The target is methionyl-tRNA formyltransferase from Actinomycetota.

Target sequence: MGPFVYLGTPEEAVPPLQALHAAGHEIVLVVTRADARRRRHRPPEPSPVKVAAQELGLPVSHSLDDVLTCGARRGIVVAFGLIVPSHMLEAVPMVNLHFSRLPRWRGAAPVERAILAGDTETAVAVMEMEAGLDTGPIHAERPVTIDPRDTAESLRERLVAVGTELLIETIEGEMRTEPIRQEGEVIYAQKITADDRRIDWSATARAIDAQVRIGRAHTTFRGDRFLIWASEVLPIEVGEPGLLVKRDSKLLVGAGSGALELVEVQPASRPRMSAQAWWNGAQPEGSRLGS

Starting binder sequence: MEELKKLAAELFNIKGFWRDPEGDWVAEVWFEAKGDDYEIKIELYEDDNGEPEVFVKVLNNGELIAVFDSDNRDPFDVLRAVKAYVERLKQ

Backbone model:
């Protein structure tokens, strides 16, 4: 199958790179984003993929055009973020590790959208790349259960672990089965927007909890921005949407149906804190979030 | 230091700063622009001579998109540059 070029940038793209190298596959180039300054008094920091590539002794480039001259026969793309032009895919055919059961959740945010939709199962796929957005045929797929308590982060970690195994198996099987065209209803995973994270307390507790689980869900408290970082769904009713009430030692907020227990929050101009620490300080019982 | 905190509070509508474990004054400001979420992380500290300094990160959906610092710059001007940058994001 090789030699390979590997395209990836964030932490989630590190395990597949490490696994390919550990399995003895030849990686002639790793392409990733340029270094970026992240801390005061420190030089620009490499991407997580660059760090991993350097630790493995692999060559790194910050220019996508180097794919055409590196001598790779195929490319492996994980969470890379840039469009690979058609002429490059023609010269160096590539596979992408995608985190959904395609064609459901083509696009930018498959993990988050699966959680928001209330899906109980998703998948990892090794997809042959084409010019269209996640339109290519599937070399291999493996289902992954979505735990009701998964955050986007925890689900992504599990998808990466399962996807890494699947990718190695697929490469070592030399893609012996013809890839299969995607069939079924196409549903796009649009980029997550501020509206997706803004809490409407008239929604069900389950829908609001899904927003919390994708991260950075927000509302207002006493007129200021208020983030909810962790919550639990309770199948009880505690009054009007947004009403804060303490019941049975639980710090609750009412939804349109059900209630949420608040676990970790972030009031305006304060660091993240346990809901209990916030409650003790703000004494918010009887107030309404979202007002 | 107090004047620098006051300017930051005025520019970004900050209600207060807290101390991190390093002893820096920090604030986090969340805003929305063009349907997207952004965060500004502000660190205010003193250099070896006791002079106020600033370091700012701007994030879009958790990803770092810009850095501003007062290395060889007036920290008040850095804060104004961050404000101008934020206003351009809202365009």
């Amino acid at each position: 199958m090789g030699p390979f070029v590997y395209l990836g940038t964030p932490e989630e793209a590190v395990p597949p790179l490490q696994a390919l190298h550990a399995a003895g596959h030849e990686i002639v180039l790793v392409v990733t984003r340029a270094d970026a300054r992240r801390r005061r008094h420190r030089p620009p920091e490499p991407s997580p993929v660059k760090v991993a590539a350097q630790e493995l002794g692999l060559p790194v480039s910050h220019s996508l055009d180097d794919v055409l001259t590196c001598g790779a026969r195929r490319g492996i793309v994980v969470a890379f973020g840039l469009i690979v032009p058609s002429h490059m895919l023609e010269a160096v055919p590539m596979v992408n590790l995608h985190f959904s059961r395609l064609p459901r959740w083509r696009g930018a945010a498959p993990v988050e959208r699966a959680i928001l939709a209330g899906d109980t199962e998703t998948a990892v796929a090794v997809m042959e790349m084409e010019a269209g957005l996640d339109t290519g045929p599937i070399h291999a797929e493996r289902p992954v259960t979505i735990d009701p308590r998964d955050t986007a982060e925890s689900l992504r970690e599990r998808l990466v672990a399962v996807g890494t195994e699947l990718l190695i198996e697929t490469i070592e099987g030399e893609m012996r089965t013809e890839p299969i065209r995607q069939e079924g209803e196409v549903i796009y995973a649009q980029k997550i927007t501020a509206d997706d994270r803004r809490i409407d307390w008239s929604a069900t507790a389950r829908a609001i909890d899904a927003q919390v689980r994708i991260g950075r869900a927000h509302t207002t408290f006493r007129g200021d921005r208020f983030l909810i970082w962790a919550s639990e769904v309770l199948p009880i009713e505690v009054g009007e949407p947004g009403l804060l009430v303490k019941r049975d030692s639980k710090l609750l907020v009412g939804a349109g149906s059900g209630a949420l227990e608040l676990v970790e929050v972030q009031p305006a101009s304060r660091p993240r804190m346990s809901a209990q620490a916030w409650w003790n300080g703000a004494q918010p019982e009887g107030s309404r979030l979202g007002s | 230091m107090e004047e620098l905190k006051k300017l930051a509070a005025e520019l970004f509508n900050i209600k207060g700063f807290w101390r991190d474990p390093e002893g820096d004054w920090v604030a986090e400001v969340w805003f929305e622009a063009k349907g997207d979420d952004y965060e500004i992380k502000i660190e205010l500290y003193e250099d070896d001579n006791g002079e106020p300094e600033v370091f700012v990160k701007v994030l879009n959906n958790g990803e770092l998109i810009a850095v501003f610092d007062s290395d060889n710059r007036d920290p008040f001007d850095v804060l104004r540059a961050v404000k101008a940058y934020v206003e351009r994001l809202k365009q």

All structures here are computer models, and every effect on binding is predicted from them rather than measured.

## Mutant 1

What happens when the binder changes I to L at position 14, D to E at 24 and D to P at 71?

Predicted affinity decreases. L14 still only grazes the target's S269, and E24 keeps the salt bridge to target R40. P71 packs against target H41 but loses the salt bridge to R37, a possible cost.

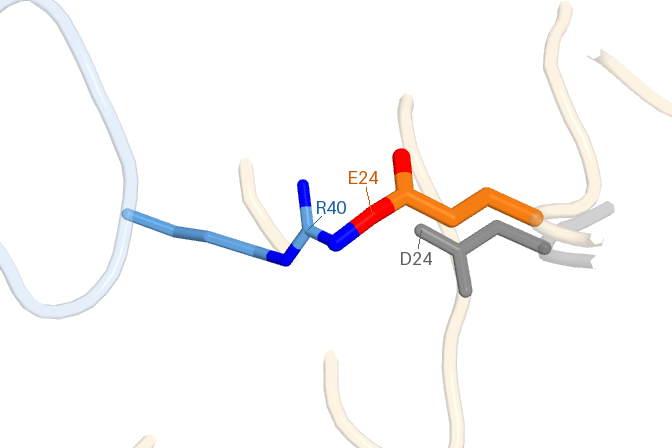
D to E at position 24 near R40, with the old side chain gray, the new one orange and target residues blue. In every panel, a dashed line is a polar contact in that particular model; the discussion ignores those that don't recur across predictions.

## Mutant 2

How does the starting design take K to H at position 15, D to Y at 37, N to E at 61 and D to Q at 71?

The set is predicted to be very damaging. No reliable pose emerges, so the new contacts are unknown. The replaced residues had formed salt bridges with the target's D224 (from K15), R197 and R225 (from D37), and R37 (from D71).

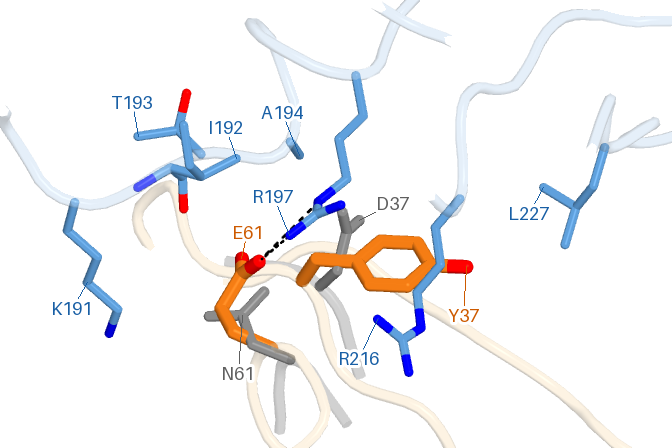
D to Y at 37 and N to E at 61, with the target's A194, R197 and R216.

## Mutant 3

What follows from D to E at position 37 and L to P at 64?

Predicted affinity decreases, although E37 keeps its target partners and also reaches R216 and H218. P64 still packs against target R38, but proline lacks a backbone NH and may strain its strand. Binder N61 also loses its hydrogen bond to R216.

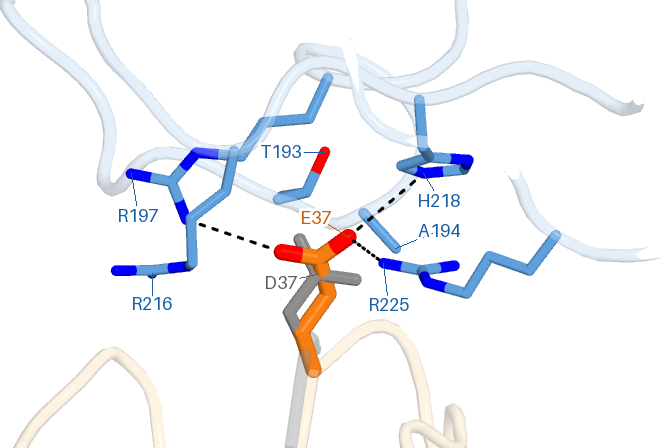
D to E at 37, with the target's R197, R216, H218 and R225.

## Mutant 4

What about Y to D at position 45 with N to Q at 61?

The pair is predicted to be tolerated, and the starting design stays. D45 gives up the target's H41 but forms a salt bridge with R40. Q61 trades target R216 for hydrogen bonds to R197 and the I192 backbone. Gains and losses may cancel.

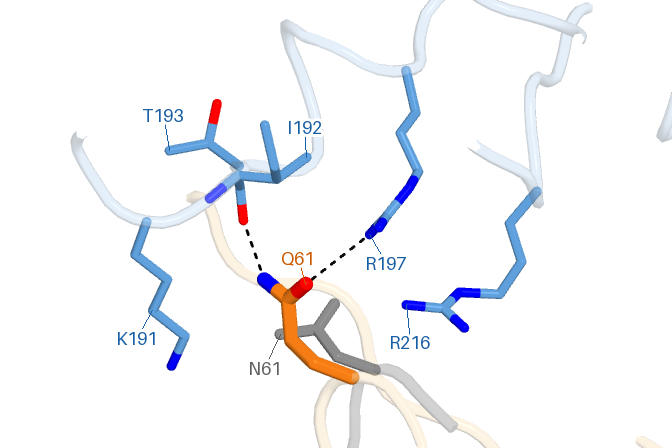
N to Q at 61, with the target's I192, R197 and R216.

## Mutant 5

How do E to K at position 32, G to K at 35 and Y to Q at 45 fare?

Predicted affinity decreases sharply, and the model cannot place the binder confidently. E32 had paired with the target's R198, and G35 had bonded to the backbone of A194. Lysines in this arginine-rich region may be repelled.

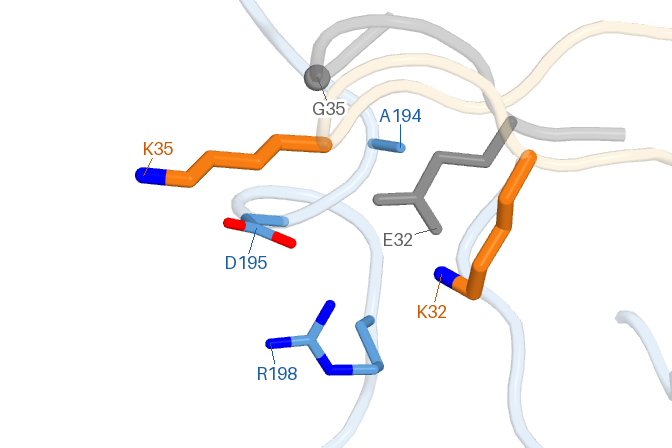
E to K at 32 and G to K at 35, with the target's A194, D195 and R198.

## Mutant 6

What do G to Y at position 35 and Y to A at 45 do?

They are predicted to be highly damaging, leaving no trustworthy pose. Tyrosine may crowd the loop beside target A194, while alanine offers little to replace the ring that lay against target R40 and H41.

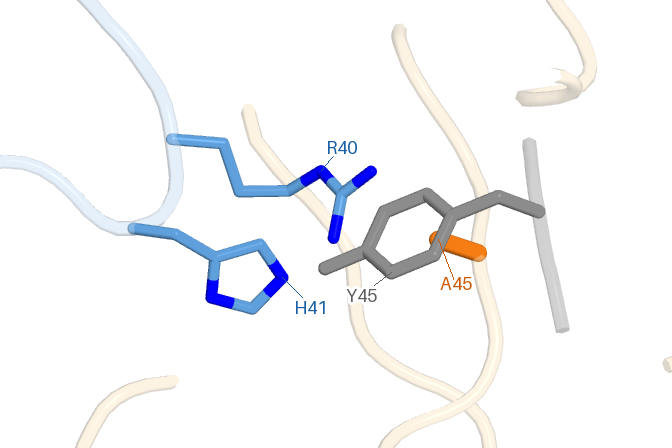
Y to A at 45, with the target's R40 and H41.

## Mutant 7

What comes of K to F at position 57 and D to G at 69?

Predicted affinity decreases greatly, with no dependable pose. K57 had only brushed the target's R38, whereas D69 had a salt bridge to R37. Glycine removes that charge and may loosen the strand.

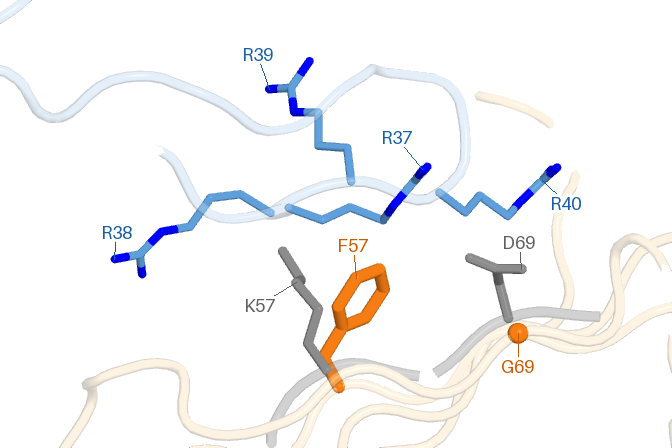
K to F at 57 and D to G at 69, with the target's R37 to R40.

## Mutant 8

What if the binder takes K to S at position 57, N to D at 60, N to E at 61 and L to V at 64?

The combination is predicted to be damaging. D60 pairs with the target's K191 and E61 with R197 and R216, while contacts at 57 and 64 are unchanged. However, binder D37, E43 and D71 lose their salt bridges to target R197, R40 and R37, respectively. The added acids may just redistribute charge pairs.

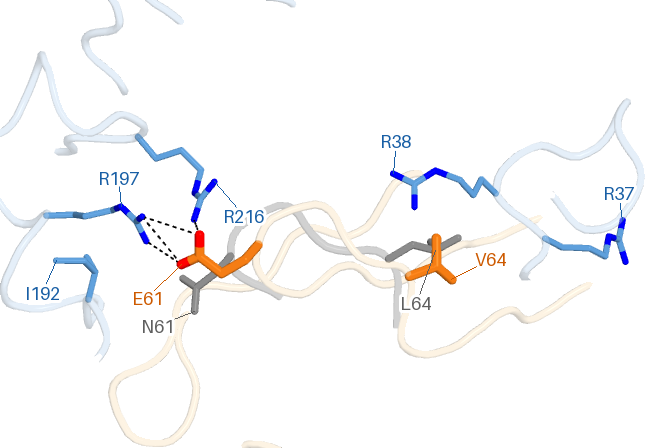
N to E at 61 and L to V at 64, with the target's R38, R197 and R216.

## Mutant 9

What is the effect of E to D at position 32 and D to L at 37?

Predicted affinity increases, making this the best design so far. L37 gives up salt bridges to the target's R197 and R225 but packs against A194, R216 and H218. D32 keeps target R198, picks up R225 and no longer sits close to the like-charged D195. The mutations may be complementary, one supplying packing and the other taking over a charge pair.

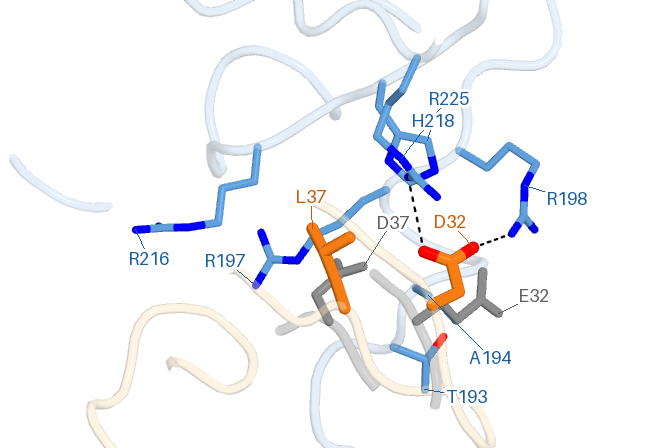
D to L at 37 and E to D at 32, with the target's A194, R216, H218 and R225.

## Mutant 10

Building on mutant 9, what do W to F at position 18, E to I at 28, W to F at 30 and G to D at 35 bring?

They are predicted to be advantageous, and all are carried forward. I28 trades a hydrogen bond to the target's Q266 for packing on P271 and a backbone-to-backbone bond with S269. F30 leaves target R216 and W229, keeps L227, and gains Q266 and a backbone hydrogen bond to R225. F18 stays against target R270 and P271, and D35 adds T193. Smaller rings may let the binder's strands settle closer.

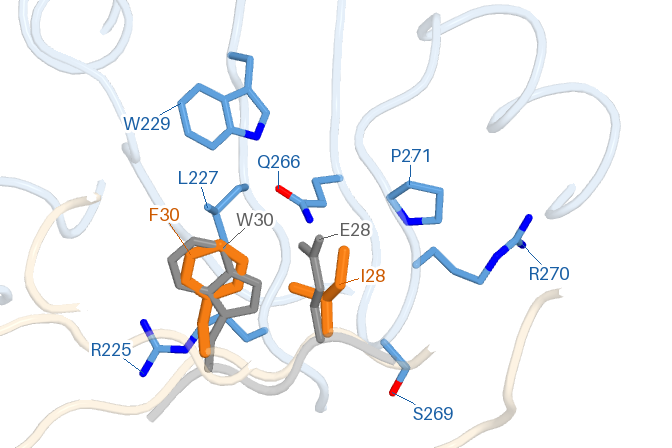
W to F at 30 and E to I at 28, with the target's L227, Q266, S269 and P271.

## Mutant 11

How does mutant 10 respond to E to D at position 22, N to Y at 60 and L to V at 64?

Predicted affinity increases, giving a new best design so far. The mutated residues explain little: D22 has no steady contact, Y60 only skims the target's K191, I192 and R216, and V64 packs against R38 as leucine did. Elsewhere, binder D35 swaps its backbone bond with target A194 for a salt bridge to K191, so the gain may be indirect.

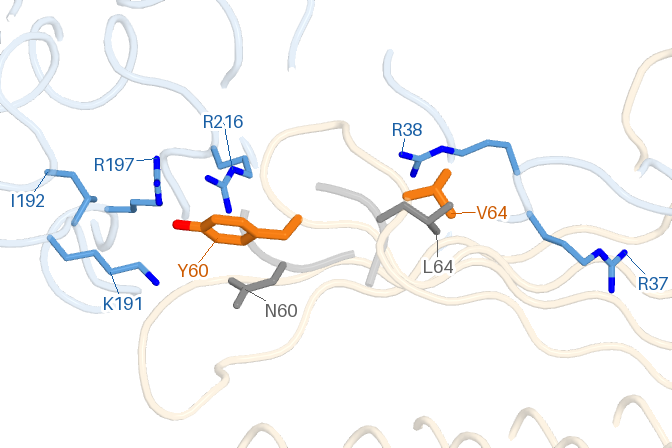
L to V at 64 and N to Y at 60, with the target's R38, K191, I192 and R216.

## Mutant 12

Starting from mutant 11, what about I to G at position 28 and F to Y at 55?

A large decrease in affinity is predicted. Y55 adds hydrogen bonds to the target backbone at R39 and R40. But G28 loses target P271 and the backbone bond with S269, and binder F30 leaves Q266. A flexible glycine probably undermines this strand's grip.

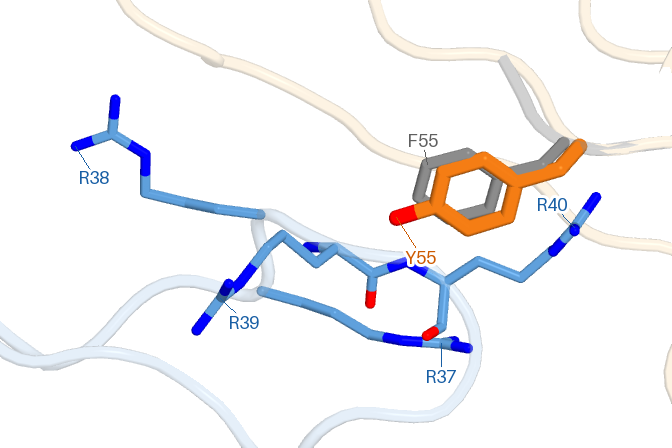
F to Y at 55, with the target's R37 to R40.

## Mutant 13

What results from D to S at position 32, L to N at 37, Y to L at 60 and I to Q at 65?

These are predicted to be severely damaging, and the pose is uncertain. The D32 charge that met target R225 and the L37 side chain that packed against A194 and H218 disappear together, a plausible cause. Positions 60 and 65 had little or no target contact.

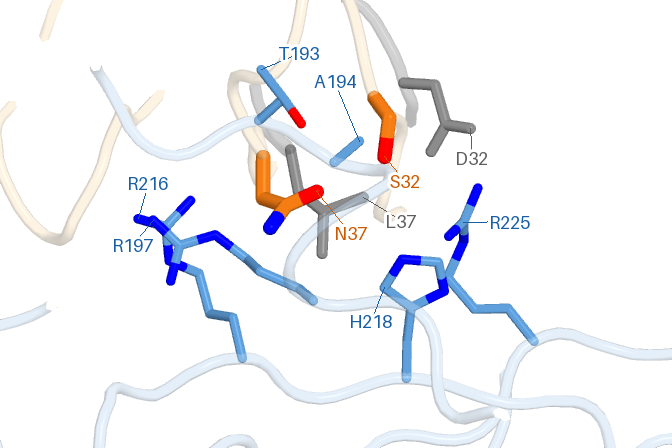
L to N at 37 and D to S at 32, laid onto the earlier design's pose near the target's A194, H218 and R225.

## Mutant 14

How does the binder fare with F to Y at position 18, F to K at 30, E to K at 43 and N to Q at 61?

Predicted affinity decreases steeply, and no convincing pose is found. F30 had packed against the target's R216, L227 and Q266, and E43 lay near R40. Lysines at these sites would face arginines, which may matter more than the milder mutations at 18 and 61.

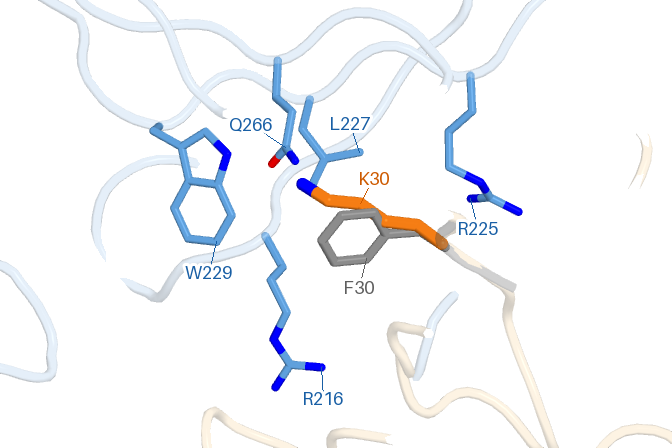
F to K at 30, laid onto the earlier design's pose near the target's R216, R225 and L227.

## Mutant 15

What do N to E at position 61 and D to S at 69 change?

Predicted affinity holds about level, so neither is kept. E61 trades a hydrogen bond to the target's R216 for a salt bridge to R197, but lies near the like-charged E112. S69 loses the salt bridge to target R37, which binder D71 takes over, perhaps compensating.

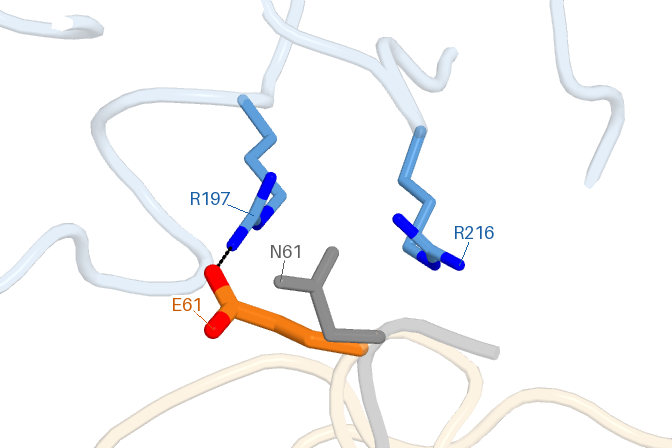
N to E at 61, with the target's R197 and R216.

## What this target wants

The best design overall is mutant 11, with predicted affinity far above that of the start.

Final binder sequence: MEELKKLAAELFNIKGFFRDPDGDWVAIVFFDAKDDLYEIKIELYEDDNGEPEVFVKVLYNGEVIAVFDSDNRDPFDVLRAVKAYVERLKQ

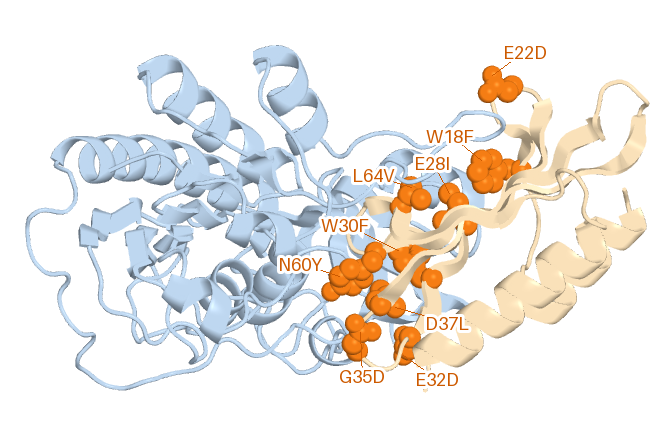
The final complex, target pale blue and binder pale orange, with side chains that differ from the start as orange spheres.

The predictions favor hydrophobic side chains on the binder's strands: F18 and I28 against the target's P271, F30 against L227, and L37 against A194 and H218. Binder Y45, F55 and V64 pack along the target's loop from R38 to H41.

They also favor acids facing the target's many basic residues: D24 with R40, D32 with R225, D35 with K191, D36 with R197 and R216, and D69 with R37. Binder K15 supplies the opposite charge for target D224.

Because mutations came in groups, individual effects remain inferences. The predictions argue against lysines near the target's arginines, glycine or proline within the binder's strands, and tyrosine at 35 or 37. Extra salt bridges or hydrogen bonds do not guarantee higher predicted affinity, especially when existing contacts give way.